# A nanobody against orotate phosphoribosyltransferase

The target is orotate phosphoribosyltransferase from Desulforamulus reducens: MNREEIIDIFTKTGAMLSGHFRLTSGKHSNRYFQCAQVLQHPQYTQKLCQELANRFENQGVQTVIGPAMGGILVSYEVARSLGVRSLFTERENGKMSLRRSFSLQPGEKVLVVEDVITTGGSVAEVIEVVKSLGGEVVGVGVLVDRSNGKANLGVRTEALLTVSVETYDPDNCPLCDQGLPAVKPGSRQIT

The starting nanobody is: QVQLVESGGGVVQTGDSLMLSCTVSGHIFISALMGWFRQTPRKQREFVAAIIEALGVTIYGNSVKGRFTVSRDNAKNMVYLRMNSLKPEDTAVYFCAVLQLTFKDKYSLKAAFYWGQGTQVTVSS

Residues are numbered sequentially along each chain, without an antibody numbering scheme. All structures and binding effects described here are computed rather than measured.

## The site

The target presents a helix carrying Arg3, Ile7, Asp8, Thr11 and Lys12, a stretch from Met16 to Gly19, the neighboring Asn30 and Arg31, and a patch including Gln178, Leu180 and Pro181. The nanobody's CDR1 and CDR3 loops reach the helix and the central stretch, while CDR2 meets target Leu17 and Pro181. Two framework phenylalanines rest on target Leu180.

Each step is compared with the reference, the best design so far, which is initially the starting nanobody.

## Step 1: Y107R and F113L

In CDR3, binder Tyr107 grazes target Arg3, Asn148, Thr162 and Val163, while binder Phe113 packs against target Gln178. Together the mutations are predicted to impair binding, and the reference stands. The variant has no reliable pose. Repulsion from target Arg3 or loss of the phenyl ring could each contribute.

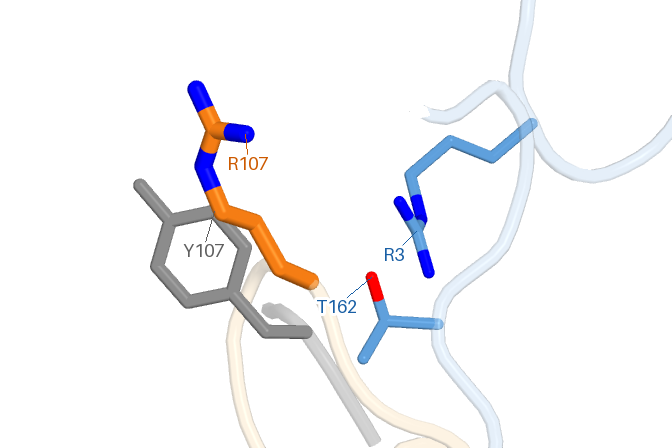
Y107R is shown near target Arg3 and Thr162, with the old side chain gray, the new one orange and target residues blue. Throughout, dashed lines are the polar contacts of just the one model drawn; the text counts only contacts that most of the models share.

## Step 2: F29M and L99M

Binder Phe29, in CDR1, lies against target Ile7 and Thr11, and Leu99, in CDR3, against target Gly19. With methionine at both positions, computed binding goes down and the pair is dropped. The variant cannot be placed with confidence. Flexible methionines may fit less snugly, though neither mutation can be blamed individually.

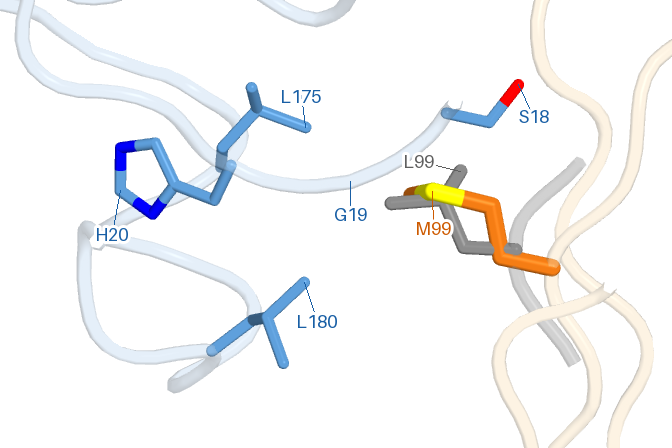
L99M is shown with target Ser18, Gly19, His20, Leu175 and Leu180.

## Step 3: L33A

Binder Leu33, in CDR1, bridges target Gly19 and Leu180. Predicted affinity is lower with alanine, so leucine stays. No dependable pose emerges, but a lone methyl group is probably too short to span these two parts of the site.

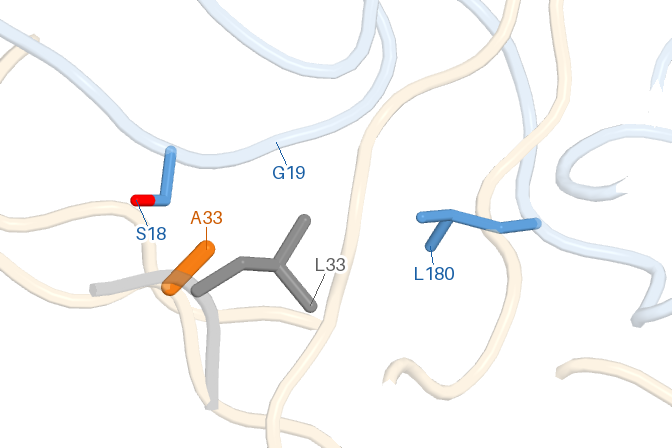
L33A is shown with target Ser18, Gly19 and Leu180.

## Step 4: L55Y

Binder Leu55 makes a hydrophobic contact from CDR2 to target Leu17. Tyrosine is predicted to be harmful and is not kept. Its contacts are uncertain; a long, flat ring may fit this spot less well than a compact branched chain.

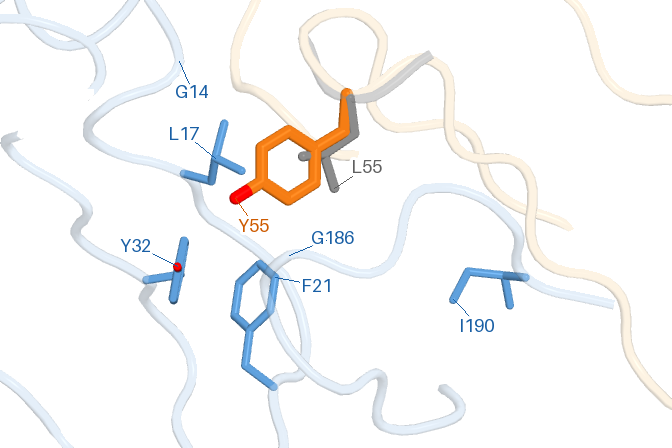
L55Y is shown among target residues including Leu17, Phe21, Tyr32 and Ile190.

## Step 5: L99Y and A111N

Binder Leu99 touches target Gly19, and Ala111, also in CDR3, touches target Asn30. This pair is predicted to improve binding and becomes the reference.

Binder Tyr99 keeps the contact with target Gly19 and extends to target Leu175. Binder Asn111 forms hydrogen bonds with target Ser18 and the backbone of target Asn30. Some contacts elsewhere disappear, including the bond from binder Ser31 to the target Met16 backbone. The ring's greater reach and the amide's polar partners plausibly outweigh those losses, but their separate shares are unknown.

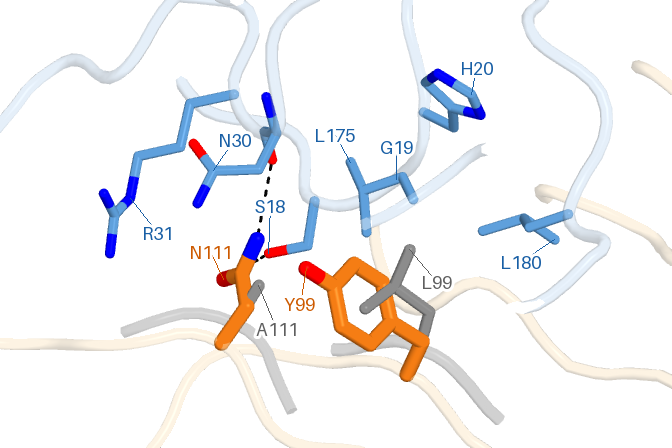
L99Y and A111N are shown with target residues including Ser18, Gly19, Asn30 and Leu175.

## Step 6: F113I

Binder Phe113 rests on target Gln178. Computed binding falls with isoleucine, leaving the reference unchanged. Without a trustworthy pose the reason is tentative, but a flat aromatic face may cover glutamine better than an aliphatic chain does. That would also fit step 1, where leucine occupied this position.

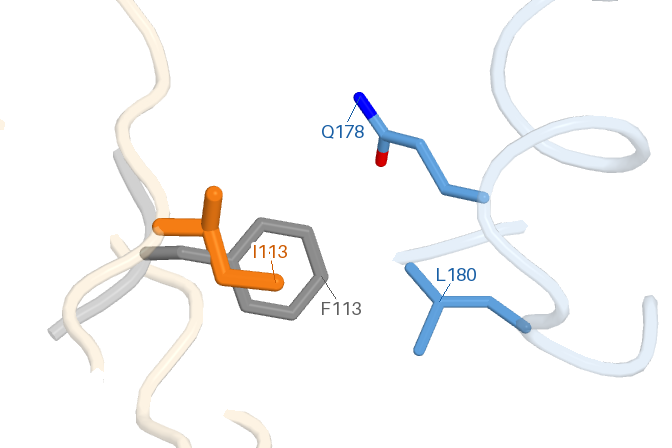
F113I is shown beside target Gln178 and Leu180.

## Step 7: N111R

Binder Asn111 hydrogen bonds to target Ser18 and the Asn30 backbone. Arginine is predicted to impair binding severely and is rejected. No convincing pose is found. Arginine is probably too long to reproduce the short amide's bonds, and it brings positive charge close to target Arg31.

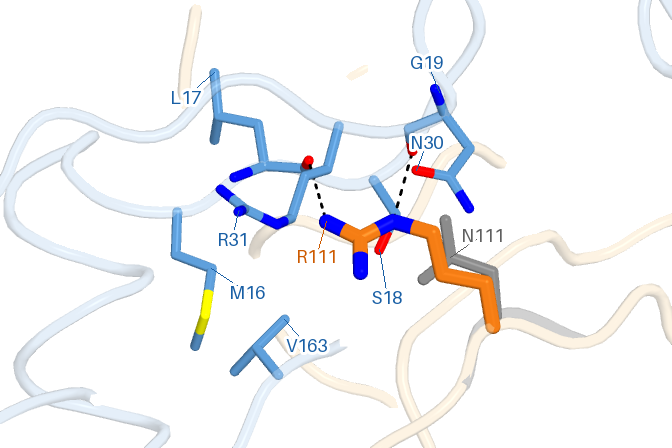
N111R is shown with target residues including Ser18, Asn30 and Arg31.

## Step 8: Y107M

Binder Tyr107 only brushes target Arg3 and Thr162. Methionine is predicted to be harmless but offers no clear gain, so tyrosine remains. Binder Met107 makes a backbone-to-backbone hydrogen bond with target Thr162, and binder His27 gains contact with target Glu4. The unchanged outcome suggests that the ring contributes little.

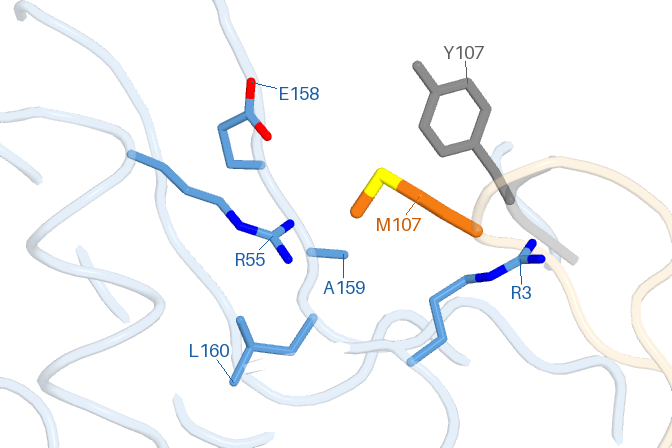
Y107M is shown with target residues including Arg3, Arg55, Glu158 and Leu160.

## Step 9: Y99H

Binder Tyr99 spans target Gly19 and Leu175. With histidine, predicted affinity is lower, and tyrosine is retained. The pose is unresolved, but the smaller, more polar ring may cover this nonpolar surface less well. Aromaticity alone does not seem sufficient.

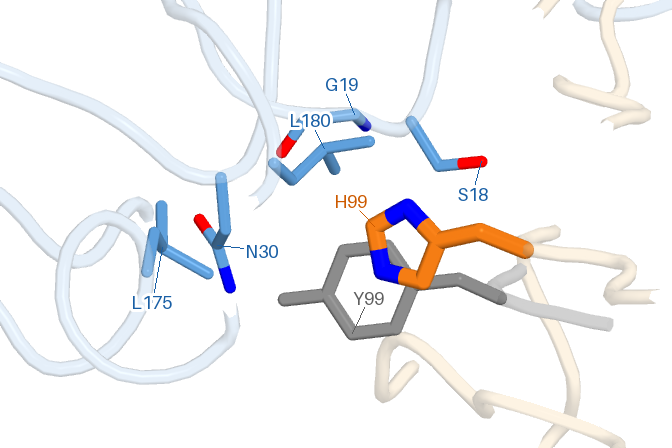
Y99H is shown with target Ser18, Gly19, Asn30, Leu175 and Leu180.

## Step 10: L109T

Binder Leu109, in CDR3, nestles against target Ile7 and Val163. Computed binding drops sharply with threonine, and the mutation is discarded. The variant lacks a credible pose. A short side chain with a hydroxyl group probably leaves this hydrophobic patch poorly filled.

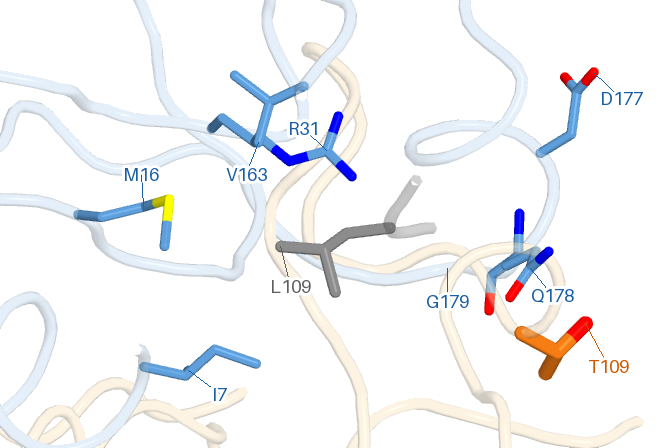
L109T is shown with target residues including Ile7, Met16, Arg31 and Val163.

## Step 11: Y99D and L101I

Binder Tyr99 contacts target Gly19 and Leu175. Nearby, binder Leu101 packs against target Met16 and bonds through its backbone to target Ser18. The combination is predicted to be harmful, so neither mutation is adopted. No pose is well defined. Aspartate puts a charge where the ring lay, and isoleucine's branching may disturb the backbone, but the effects cannot be separated.

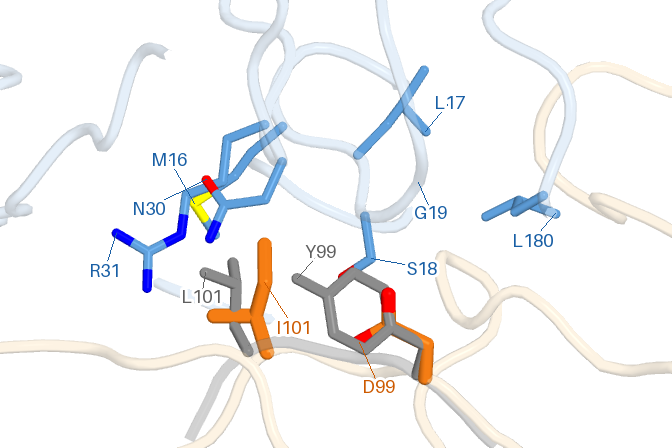
Y99D and L101I are shown with target residues including Met16, Ser18, Gly19 and Leu180.

## Step 12: L55D

Binder Leu55 sits against target Leu17. Aspartate is predicted to impair binding, and leucine again stays. The new arrangement is uncertain, but a carboxylate would give up water with little compensation from a leucine partner. Together with step 4, this suggests a preference for a medium-sized nonpolar residue.

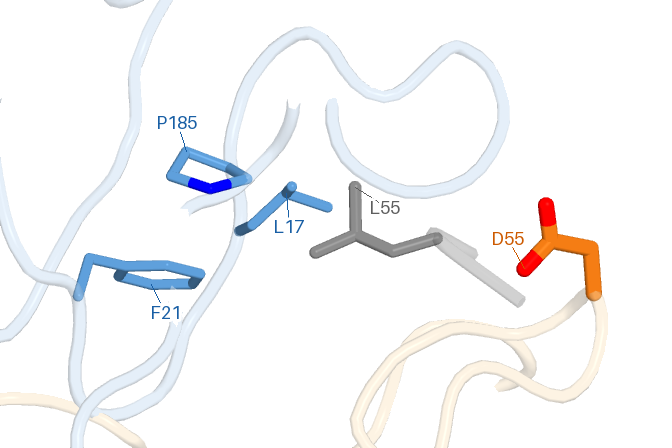
L55D is shown with target Leu17, Phe21 and Pro185.

## Step 13: S108P

Binder Ser108, in CDR3, makes glancing contact with target Asn148 and Thr162. Computed binding goes up with proline, and this variant becomes the reference.

Binder Pro108 merely skims target Ile7, but the pose shifts. Binder Ser31 now packs against target Gly14 and hydrogen bonds to the backbones of target Met16 and Ser18. Meanwhile, binder His27 loses its bond to target Asp8, and binder Phe29 leaves target Ile7 and Asp8. Proline restricts backbone rotation, so the benefit probably comes from shaping the loop.

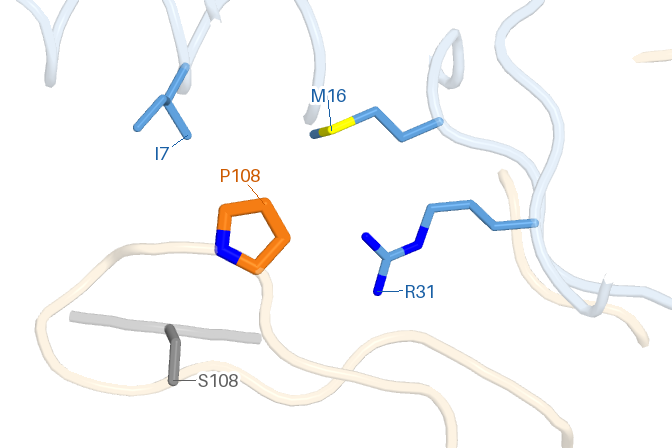
S108P is shown with target Ile7, Met16 and Arg31, with the old binder laid onto the new pose.

## Step 14: Y99L and N111A

In the current pose, binder Tyr99 packs against target Ser18, Gly19, Asn30 and Leu175 and hydrogen bonds to Asn30. Binder Asn111 bonds to target Ser18 and the Asn30 backbone. When both revert to their starting residues, predicted affinity is much lower, so the reference holds.

The pose moves again. Binder Leu99 reaches only target Ser18 and Gly19, and binder Ala111 makes only faint contacts, with no hydrogen bonds. New contacts elsewhere apparently fail to compensate. This supports the value of the tyrosine and asparagine as a pair, without showing which matters more.

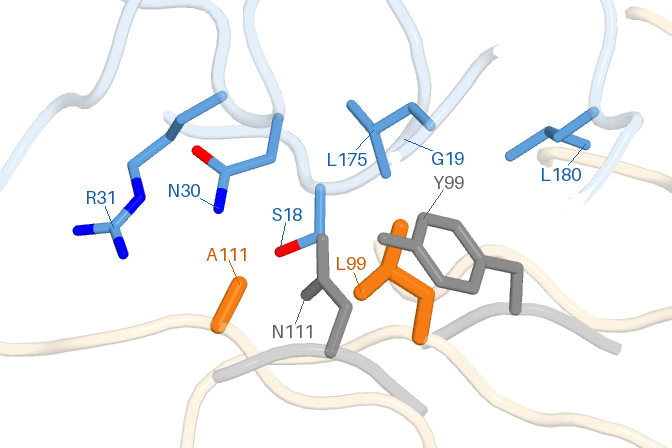
Y99L and N111A are shown with target residues including Ser18, Gly19, Asn30 and Leu175.

## Step 15: Y107H

Binder Tyr107 now lies against target Arg3. Histidine leaves computed binding essentially unchanged and is not carried forward. It makes no persistent contact with the target, which again suggests that this side chain is dispensable.

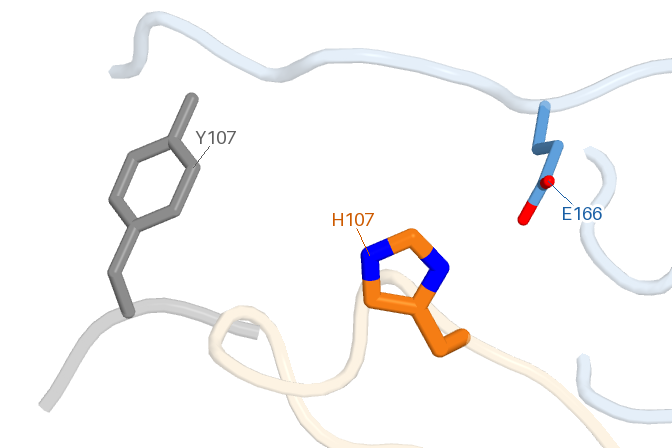
Y107H is shown with target Glu166, with the old binder laid onto the new pose.

## Step 16: Y107R and L109Y

Binder Tyr107 contacts target Arg3, while binder Leu109 lightly touches target Arg31 in this pose. The pair is predicted to be harmless, with no clear advantage, and the reference is kept.

Binder Arg107 sits near the like charge of target Arg3, binder Tyr109 bonds through its backbone to target Arg31, and binder Tyr99 loses its bond to target Asn30. Tyrosine may supply the bulk that threonine lacked at position 109, although opposing effects of the two mutations could also cancel.

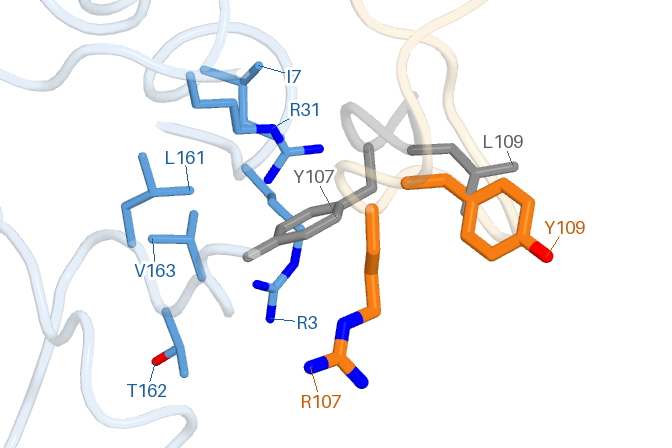
Y107R and L109Y are shown with target residues including Arg3, Ile7, Arg31 and Val163.

## Step 17: M34P

Binder Met34, in CDR1, has no lasting contact with the target. Proline is predicted to improve binding and enters the reference.

Binder Pro34 does not engage the target either. Elsewhere, binder Ile30, Ser31 and Ile52 gain contacts with target Lys12, Thr11 and Val183, respectively. Binder Ser31 loses target Gly14 and its bond to the Met16 backbone, and the bond from binder Tyr99 to target Asn30 disappears. This exchange does not clearly explain the gain, which may reflect a change in loop shape.

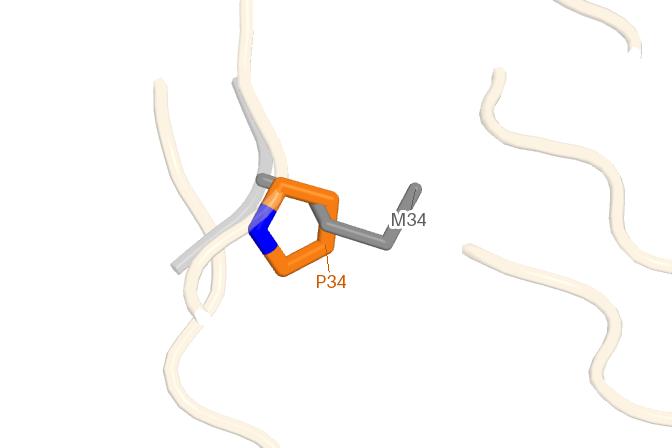
M34P is shown with no target residue close enough to be drawn.

## The resulting design

The best design overall carries M34P, L99Y, S108P and A111N: QVQLVESGGGVVQTGDSLMLSCTVSGHIFISALPGWFRQTPRKQREFVAAIIEALGVTIYGNSVKGRFTVSRDNAKNMVYLRMNSLKPEDTAVYFCAVYQLTFKDKYPLKNAFYWGQGTQVTVSS

Its predicted affinity is much higher than that of the starting nanobody, and its modelled interface is of moderate confidence.

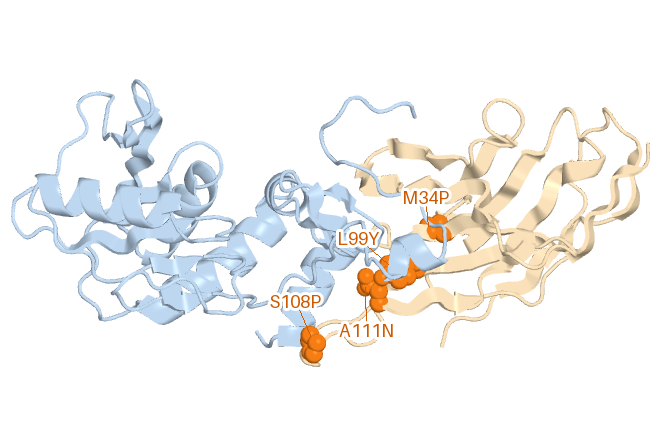
The whole complex is shown with the target pale blue, the binder pale orange and the side chains that differ from the start as orange spheres.

## What this target wants from a binder

At the center, the predictions favor a large aromatic residue paired with a short amide. Binder Tyr99 covers target Ser18, Gly19, Asn30 and Leu175, while binder Asn111 hydrogen bonds to target Ser18, Arg31 and the Asn30 backbone.

Around them, the predictions favor well-fitted hydrophobic side chains: binder Leu33 against target Gly19 and Leu180, Leu55 against target Leu17, Leu109 against target Met16 and Val163, and Phe113 against target Leu175 and Gln178. Proline is favored at binder positions 34 and 108, probably for its effect on loop shape. Binder position 107 tolerates varied side chains.

The computed results argue against shrinking binder residues 33 or 109, placing tyrosine or aspartate at 55, substituting histidine at 99, or removing the ring at 113. Arginine at 111 and threonine at 109 are the single mutations predicted to cost the most.